# Reading a Nanobody Interface, One Mutation at a Time

Our target today is a YugN-like family protein from Paenibacillus, and the sequence here may be just one domain of it.

Target sequence: MIIDDSGLKGLQAELADLDESSEKLGFVRWQWEYYRATYDLKIEDQPNREDYFLRINTRAVEGKLENPSAVLAVEDVYIGRASFPHGLDYESPIPDAILKSAKQKLAALKQLLA

Our binder is a nanobody, a single antibody domain that reaches its target mostly through three loops, CDR1, CDR2 and CDR3. This is the first parent sequence.

Starting nanobody: QVQLVESGGGSVQAGGSLRLSCAASGYTISDALFAWFRQAPGKGDERVAVINTELGITNYADSVKGRFTISQDNAKNTVYLQMNSLKPEDTALYYCASDKDKESLFDNANWGQGTQVTVSS

Backbone model:
Amino acid sequence: MIIDDSGLKGLQAELADLDESSEKLGFVRWQWEYYRATYDLKIEDQPNREDYFLRINTRAVEGKLENPSAVLAVEDVYIGRASFPHGLDYESPIPDAILKSAKQKLAALKQLLA
Amino acid sequence: QVQLVESGGGSVQAGGSLRLSCAASGYTISDALFAWFRQAPGKGDERVAVINTELGITNYADSVKGRFTISQDNAKNTVYLQMNSLKPEDTALYYCASDKDKESLFDNANWGQGTQVTVSS
């Protein structure tokens, strides 16, 4: 599921600032090339034993991700159900409480980057 | 048809080491994302390590950084996870995953069967 109303799409920040702000909210950065990273937040639905991942895609618009001064732009924001061992399931419904929690985290992140 | 076969799991005392192998068949590993995931009781799913086999770029979960190393051997068509300074909390079923579409973020990954790692105190 893409979260179109996150308010983050197109926002630009230096890598160091994005890392610091996202870490305060529990996000973990994953990087496997020089110009792209994802910021992932696990949201647990413990009563149902389901995990969801809130995923913020970013791309470097200036510099490389080995440089703290690299500038990243936020692309799409996704949320999906963890379908271990099959990755993320974007087609299954996201429970309202989980989606609300995800949107609260996105709003907090936007505030920290403002 | 792509197949991933994990091996190297087992039981070890805390402080010990294990090396997991993920042998790929049905394609050459040289241009894909590979990852190790683990599933432990009470912790859910965790992405442990990722390697871009084209660029050699690696990334790790904070819980294993400095202790675990993901690597590749293209001649053997195999990805490894060297696990050092093992702790009881590393006890989990470890899975290898590969995704040739680096944009899919493991959404259409091929998965292995898993190999059990048990670390006793």

Residues are numbered straight along each chain, not by an antibody scheme. Everything I show you, structures and binding outcomes alike, is computed from modelled complexes; nothing here is measured.

Now the site. Picture a patch of strands and loops on the target. One stretch, Val28 to Tyr34, is rich in aromatics: Trp30, Trp32 and Tyr34, with Glu33 among them. Nearby strands bring charge, with Arg36 and Arg55 positive, Asp40 and Asp51 negative. A third stretch, Ser83 to Tyr90, offers Phe84, Pro85, His86 and Leu88, and Tyr78 lies close by. So a binder meets greasy rings, exposed backbone and a few strong charges.

One caution about the parent sequence: the model does not settle on a way of docking it. We know which loop each residue sits in, but not what it touches.

Each mutant carries one mutation, compared with the parent sequence of that moment. Make your guess before I give the outcome.

## Asn59Leu

We begin near the end of CDR2. Asn59 has a small polar amide, and leucine replaces it with a greasy branched chain. The parent gives us no dependable contacts for Asn59.

It seems that the Asn59Leu variant is predicted to bind the target less strongly than the parent sequence, which therefore stays. The mutant has no settled docking either. The likely reason is the lost amide, which could have made hydrogen bonds.

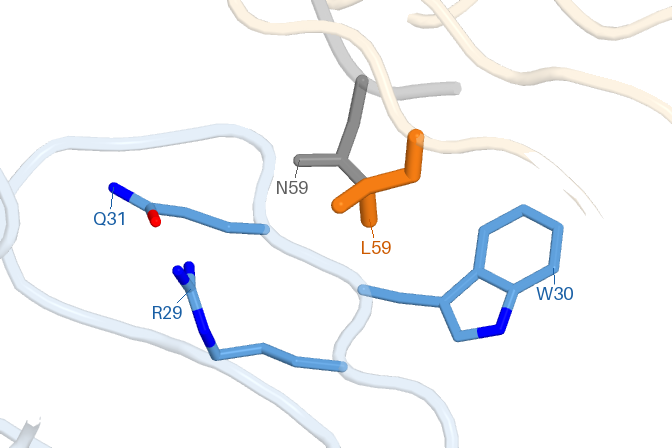
Close-up of Asn59Leu, with the old side chain in gray, the new one in orange and the target's Arg29, Trp30 and Gln31 in blue. Dashes in these pictures mark polar contacts in a single prediction; only those that persist from model to model count as bonds in the text.

## Lys102Tyr

Over to CDR3. Lys102 is long and positively charged; tyrosine is a bulky, neutral aromatic. What the lysine touches is again undefined.

The model suggests that Lys102Tyr leaves affinity for the target lower than before. We keep the parent. The mutant's contacts are just as unclear, so I can only infer that the lost charge or the added ring is unwelcome, without separating the two.

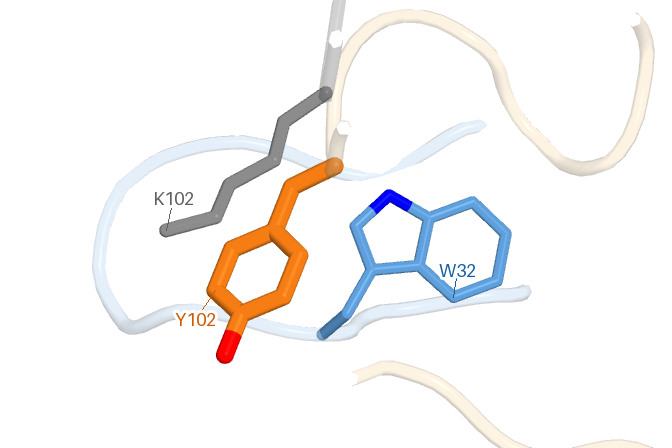
Close-up of Lys102Tyr, with the target's Trp32 drawn.

## Ile57Leu

Back to CDR2, where Ile57 is a greasy residue with no reliable partner in the model. Leucine has the same atoms, branched differently.

Ile57Leu — predicted call: no difference. The parent sequence stands, and the docking remains unsettled. Presumably the two side chains are too alike in size and greasiness to matter.

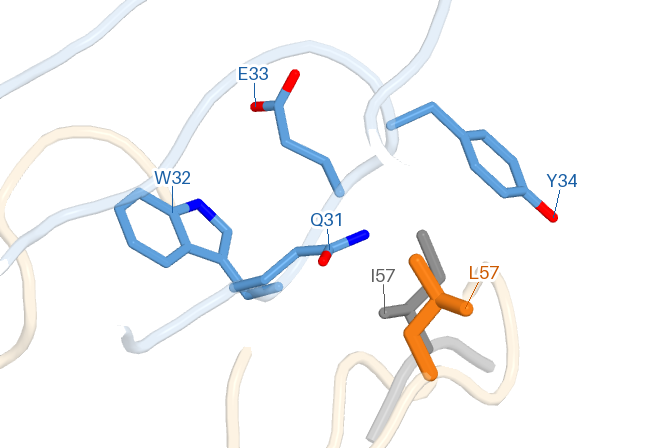
Close-up of Ile57Leu, with the target's Gln31, Trp32, Glu33 and Tyr34 drawn.

## Asn52Tyr

Asn52 sits early in CDR2, another small amide whose contacts we cannot assign. Tyrosine puts a large aromatic ring there.

My guess, following the model, is that Asn52Tyr weakens binding. The mutation is dropped. No trustworthy contacts appear for the tyrosine; losing the compact amide is a plausible cause.

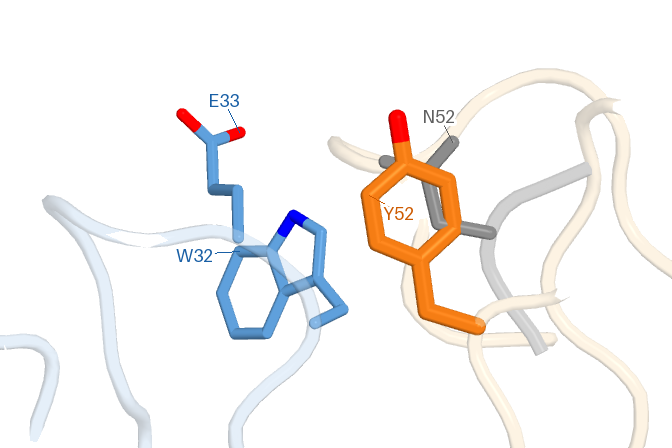
Close-up of Asn52Tyr, with the target's Trp32 and Glu33 drawn.

## Asp107Gln

Asp107 lies late in CDR3 and carries a negative charge. Glutamine is neutral and slightly longer. The parent model does not tell us what the aspartate meets.

It seems that the Asp107Gln variant is predicted to bind about as strongly as the parent sequence, so we carry nothing forward. The glutamine's surroundings are equally undefined. Perhaps the charge at 107 does little for binding.

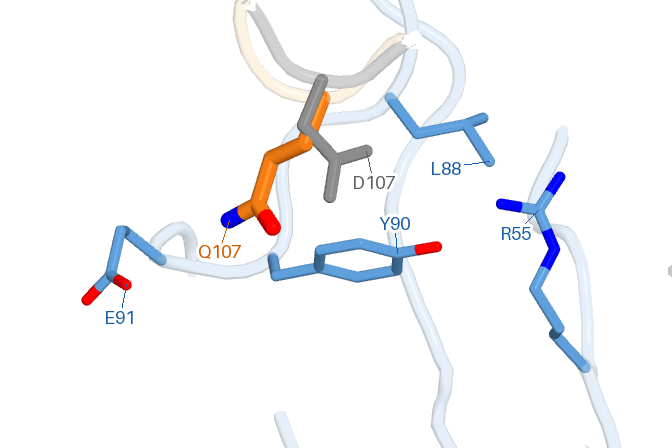
Close-up of Asp107Gln, with the target's Arg55, Leu88, Tyr90 and Glu91 drawn.

## Asn59Ile

We return to Asn59, still without assigned contacts. This time the amide gives way to isoleucine, greasy like leucine but branched closer to the backbone.

The model suggests that Asn59Ile leaves affinity for the target lower than before. The parent sequence holds its place. No clear docking emerges, but the inference from leucine fits here too: both mutations remove the polar group.

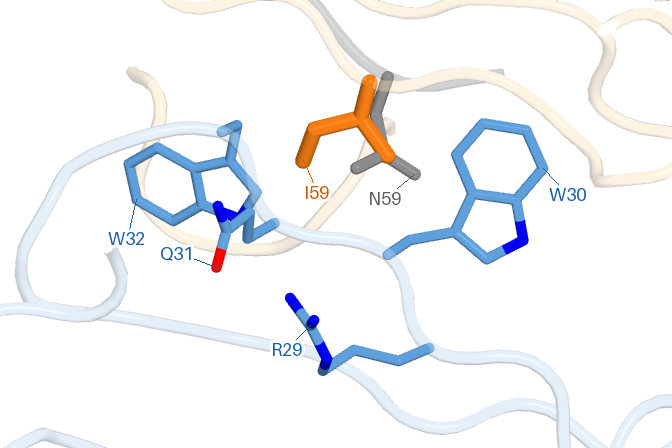
Close-up of Asn59Ile, with the target's Arg29, Trp30, Gln31 and Trp32 drawn.

## Leu105Ile

In the middle of CDR3 is Leu105, a greasy residue with no defined neighbours on the target. Isoleucine keeps its size and moves the branch.

Leu105Ile — predicted call: no difference. We stay with the parent. The model still cannot place the loop firmly, and the likeliest explanation is simply how similar the two residues are.

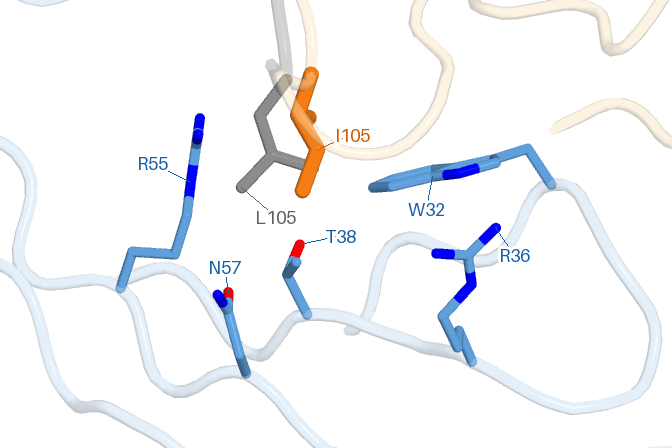
Close-up of Leu105Ile, with the target's Trp32, Arg36, Thr38, Arg55 and Asn57 drawn.

## Leu55Val

Leu55 is in the middle of CDR2, its contacts also unknown. Valine is the same kind of side chain, one carbon shorter.

My guess, on the model's evidence, is that Leu55Val leaves binding unchanged. The parent sequence is kept. Valine's contacts are no clearer than leucine's; losing one carbon from a greasy side chain may be too small a change to register.

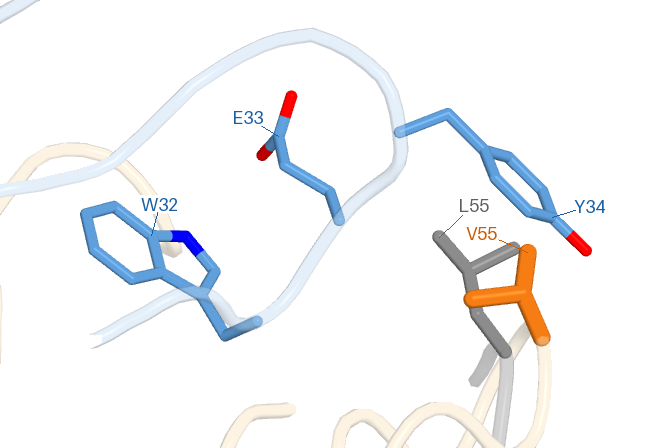
Close-up of Leu55Val, with the target's Trp32, Glu33 and Tyr34 drawn.

## Ile57Asn

Here is Ile57 again, its partners still unresolved. Now the change is in character, from a greasy side chain to a polar amide.

It seems that the Ile57Asn variant is predicted to bind less strongly than the parent sequence, and we leave it behind. The model offers no firm contacts for the asparagine. Since leucine makes no difference here, I infer that position 57 prefers a greasy side chain.

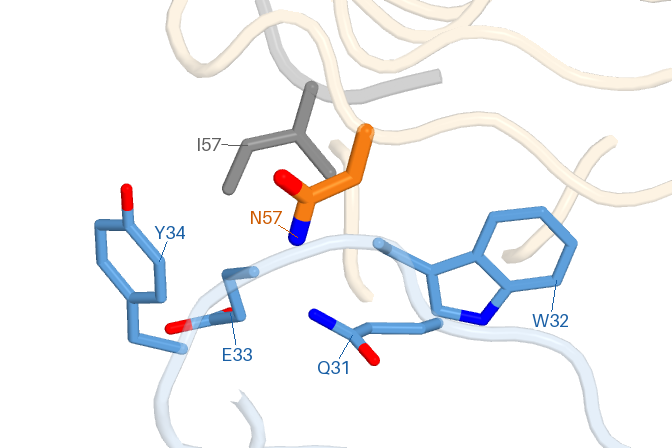
Close-up of Ile57Asn, with the target's Gln31, Trp32, Glu33 and Tyr34 drawn.

## Asp107Tyr

Asp107, whose contacts we still cannot name, now becomes tyrosine. The negative charge goes and a large ring arrives.

The model suggests that Asp107Tyr leaves affinity for the target where it was. The parent is unchanged, and the docking is still uncertain. Glutamine and tyrosine are very different, yet both are neutral in effect, so this position seems tolerant.

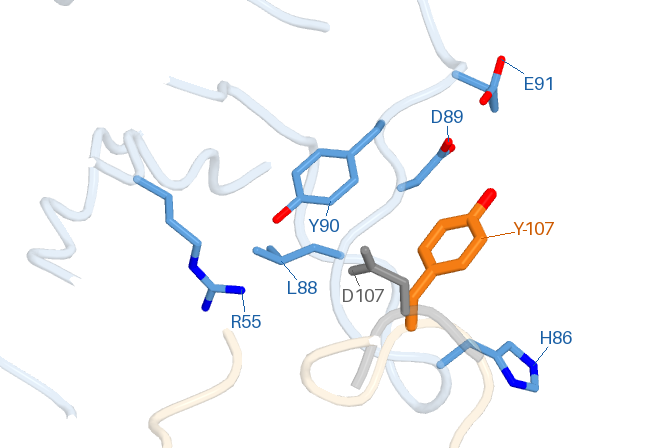
Close-up of Asp107Tyr, with the target's Arg55, His86, Leu88, Asp89, Tyr90 and Glu91 drawn.

## Asn52Leu

At Asn52, again with no contacts to go on, leucine replaces the amide. It is greasy like part of tyrosine, but smaller and without a ring.

Asn52Leu — predicted call: worse. The parent sequence remains. The leucine has no dependable position in the model. Tyrosine and leucine differ in shape, but both lose the amide, which is my best inference for the drop.

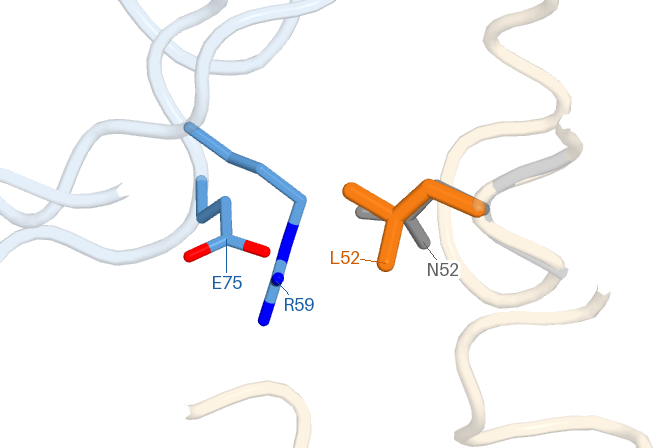
Close-up of Asn52Leu, with the old binder laid onto the new pose and the target's Arg59 and Glu75 drawn.

## Ile57His

One more at Ile57, its contacts as undefined as ever. Histidine is a polar ring that can carry a positive charge.

My guess, with the model, is that Ile57His weakens binding. We keep the parent sequence. There is no settled docking to inspect, but the result agrees with asparagine: polarity appears to be the trouble at 57.

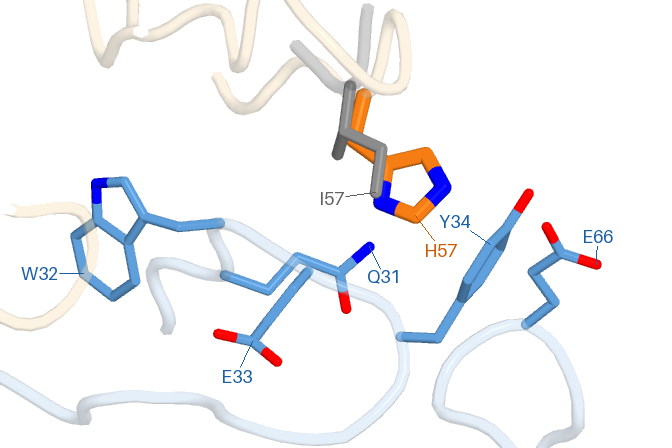
Close-up of Ile57His, with the target's Gln31, Trp32, Glu33, Tyr34 and Glu66 drawn.

## Ser104Gly

Now CDR3 again, at Ser104, which has no assignable contact in the parent. Glycine removes the side chain altogether and gives the backbone more freedom.

It seems that the Ser104Gly variant is predicted to bind the target far more strongly than the parent sequence. It becomes the new parent. The model now settles on a docking, in which the backbone of Gly104 hydrogen-bonds to the target's Arg55. A plausible reason is that glycine, being small and flexible, lets the loop come close enough for that bond.

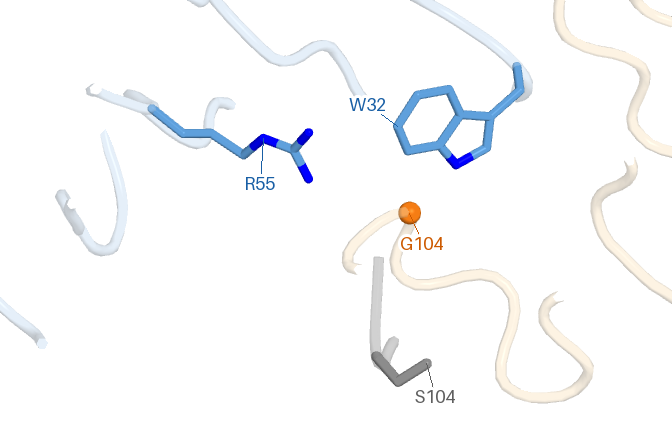
Close-up of Ser104Gly, with the old binder laid onto the new pose and the target's Trp32 and Arg55 drawn.

## Leu105Phe

With contacts to read, we look next door. In the new parent, Leu105 rests against the target's Tyr90. Phenylalanine is larger, flat and aromatic.

The model suggests that Leu105Phe leaves affinity for the target higher than before, and this mutant is our next parent sequence. Phe105 lies against Arg55, Tyr78, Leu88 and Tyr90, and its backbone hydrogen-bonds with the backbone of Leu88. Elsewhere, the side chain of Asn59 gains a hydrogen bond to the backbone of Gln31, and the backbone of Glu103 gains one to Arg55, while the binder's Tyr95 loses its contact with Pro85. The added aromatic surface probably explains much of the gain.

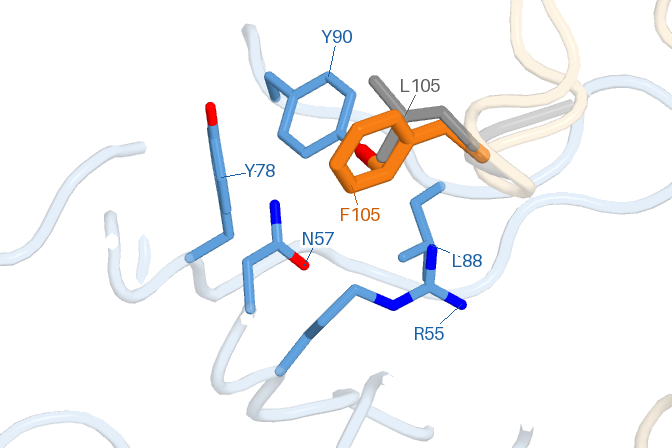
Close-up of Leu105Phe, with the target's Arg55, Asn57, Tyr78, Leu88 and Tyr90 drawn.

## Glu103Asn

Staying in CDR3, the parent's Glu103 forms a salt bridge with the target's Arg36, and its backbone hydrogen-bonds to Arg55. Asparagine is shorter and has no charge.

Glu103Asn — predicted call: far worse. We hold on to the parent. Asn103 only grazes Trp32 and Arg55; the salt bridge and the backbone bond are gone, and Phe105 loses its backbone pairing with Leu88. The likely root is the missing negative charge opposite Arg36.

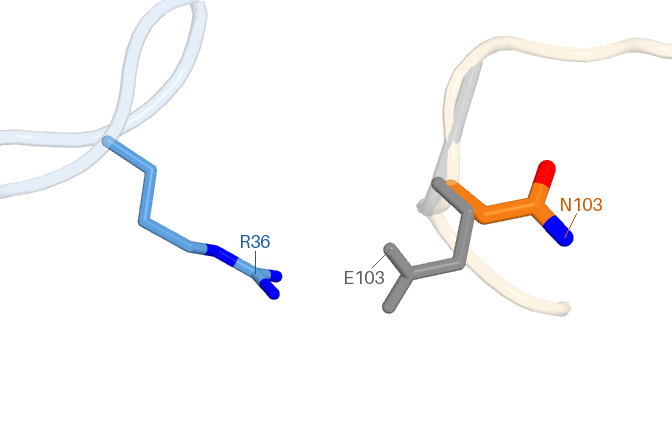
Close-up of Glu103Asn, with the target's Arg36 drawn.

## Asp99Glu

At the start of CDR3, Asp99 makes no lasting contact with the target. Glutamate keeps the negative charge and adds one carbon of length.

My guess, as the model has it, is that Asp99Glu strengthens binding. This mutant becomes the parent sequence. Yet Glu99 makes no lasting contact either, so the contacts do not explain the gain.

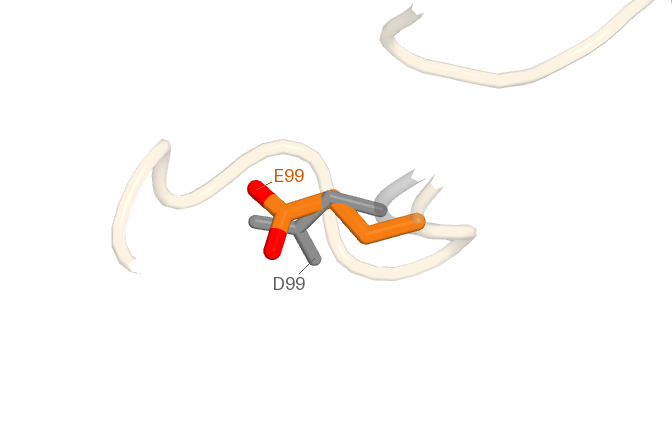
Close-up of Asp99Glu, with no target residue close enough to be drawn.

## Lys100Arg

Beside it, Lys100 also has no steady contact with the target. Arginine keeps the positive charge on a larger head group.

It seems that the Lys100Arg variant is predicted to bind about as strongly as the parent sequence, which we retain. Arg100 finds no steady partner. A like-for-like charge away from the target would be expected to change little.

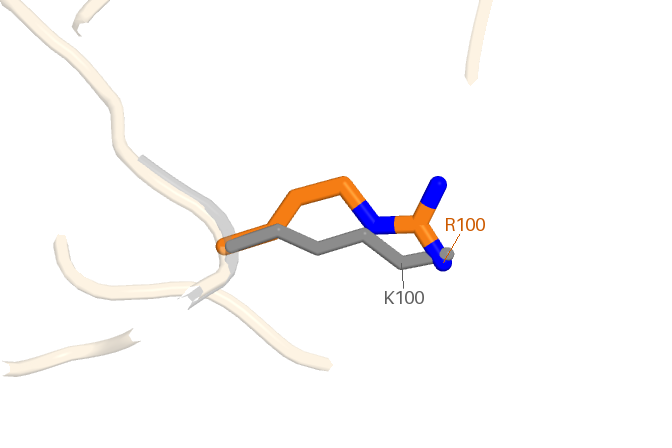
Close-up of Lys100Arg, with no target residue close enough to be drawn.

## The best design

The last parent sequence is the overall best. It carries Ser104Gly, Leu105Phe and Asp99Glu, and is predicted to bind far more strongly than the starting nanobody.

Final nanobody: QVQLVESGGGSVQAGGSLRLSCAASGYTISDALFAWFRQAPGKGDERVAVINTELGITNYADSVKGRFTISQDNAKNTVYLQMNSLKPEDTALYYCASEKDKEGFFDNANWGQGTQVTVSS

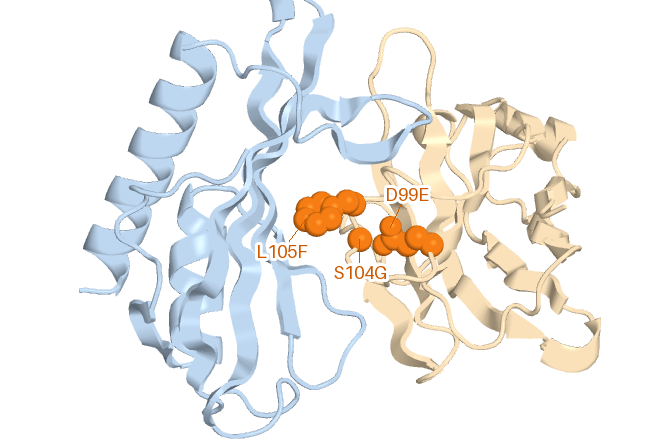
The whole final complex, with the target in pale blue, the binder in pale orange and the side chains that differ from the start as orange spheres.

## What this target wants from a binder

Let me close with what the predictions favor, remembering that the CDR2 mutants were judged before the model had a settled docking. Reading them through the final complex is therefore an inference.

In CDR3, they favor glycine at 104, whose backbone meets Arg55, and a large aromatic at 105, against Arg55, Tyr78 and Tyr90. Isoleucine at 105 was neutral, but only while Ser104 was present. Keep a negative charge at 103 for Arg36; asparagine there is costly. Keep Lys102 rather than tyrosine, though its modelled contact with Trp32 comes from its backbone, so the reason stays open.

In CDR2, keep the small amides. Asn52 and Asn59 use their side chains to hydrogen-bond to the backbones of Trp32 and Gln31, and the larger greasy replacements tried at each were predicted to be worse. Position 57, against Trp32, Glu33 and Tyr34, wants a greasy side chain: isoleucine or leucine, not asparagine or histidine. At 55, beside Tyr34, leucine and valine serve equally.

The framework helps as well. Arg47 pairs with Asp40, although it sits near the like-charged Arg55, while Tyr95 and Trp111 cover Phe84 and Pro85. None of these was mutated, so leaving them alone is the cautious choice.

Finally, position 107 looks tolerant, Lys100 can be arginine, and glutamate is favored at 99 for reasons the contacts do not show. In short, the predictions favor a close-fitting CDR3 with one aromatic and one negative charge, beside a CDR2 that keeps its amides polar and position 57 greasy.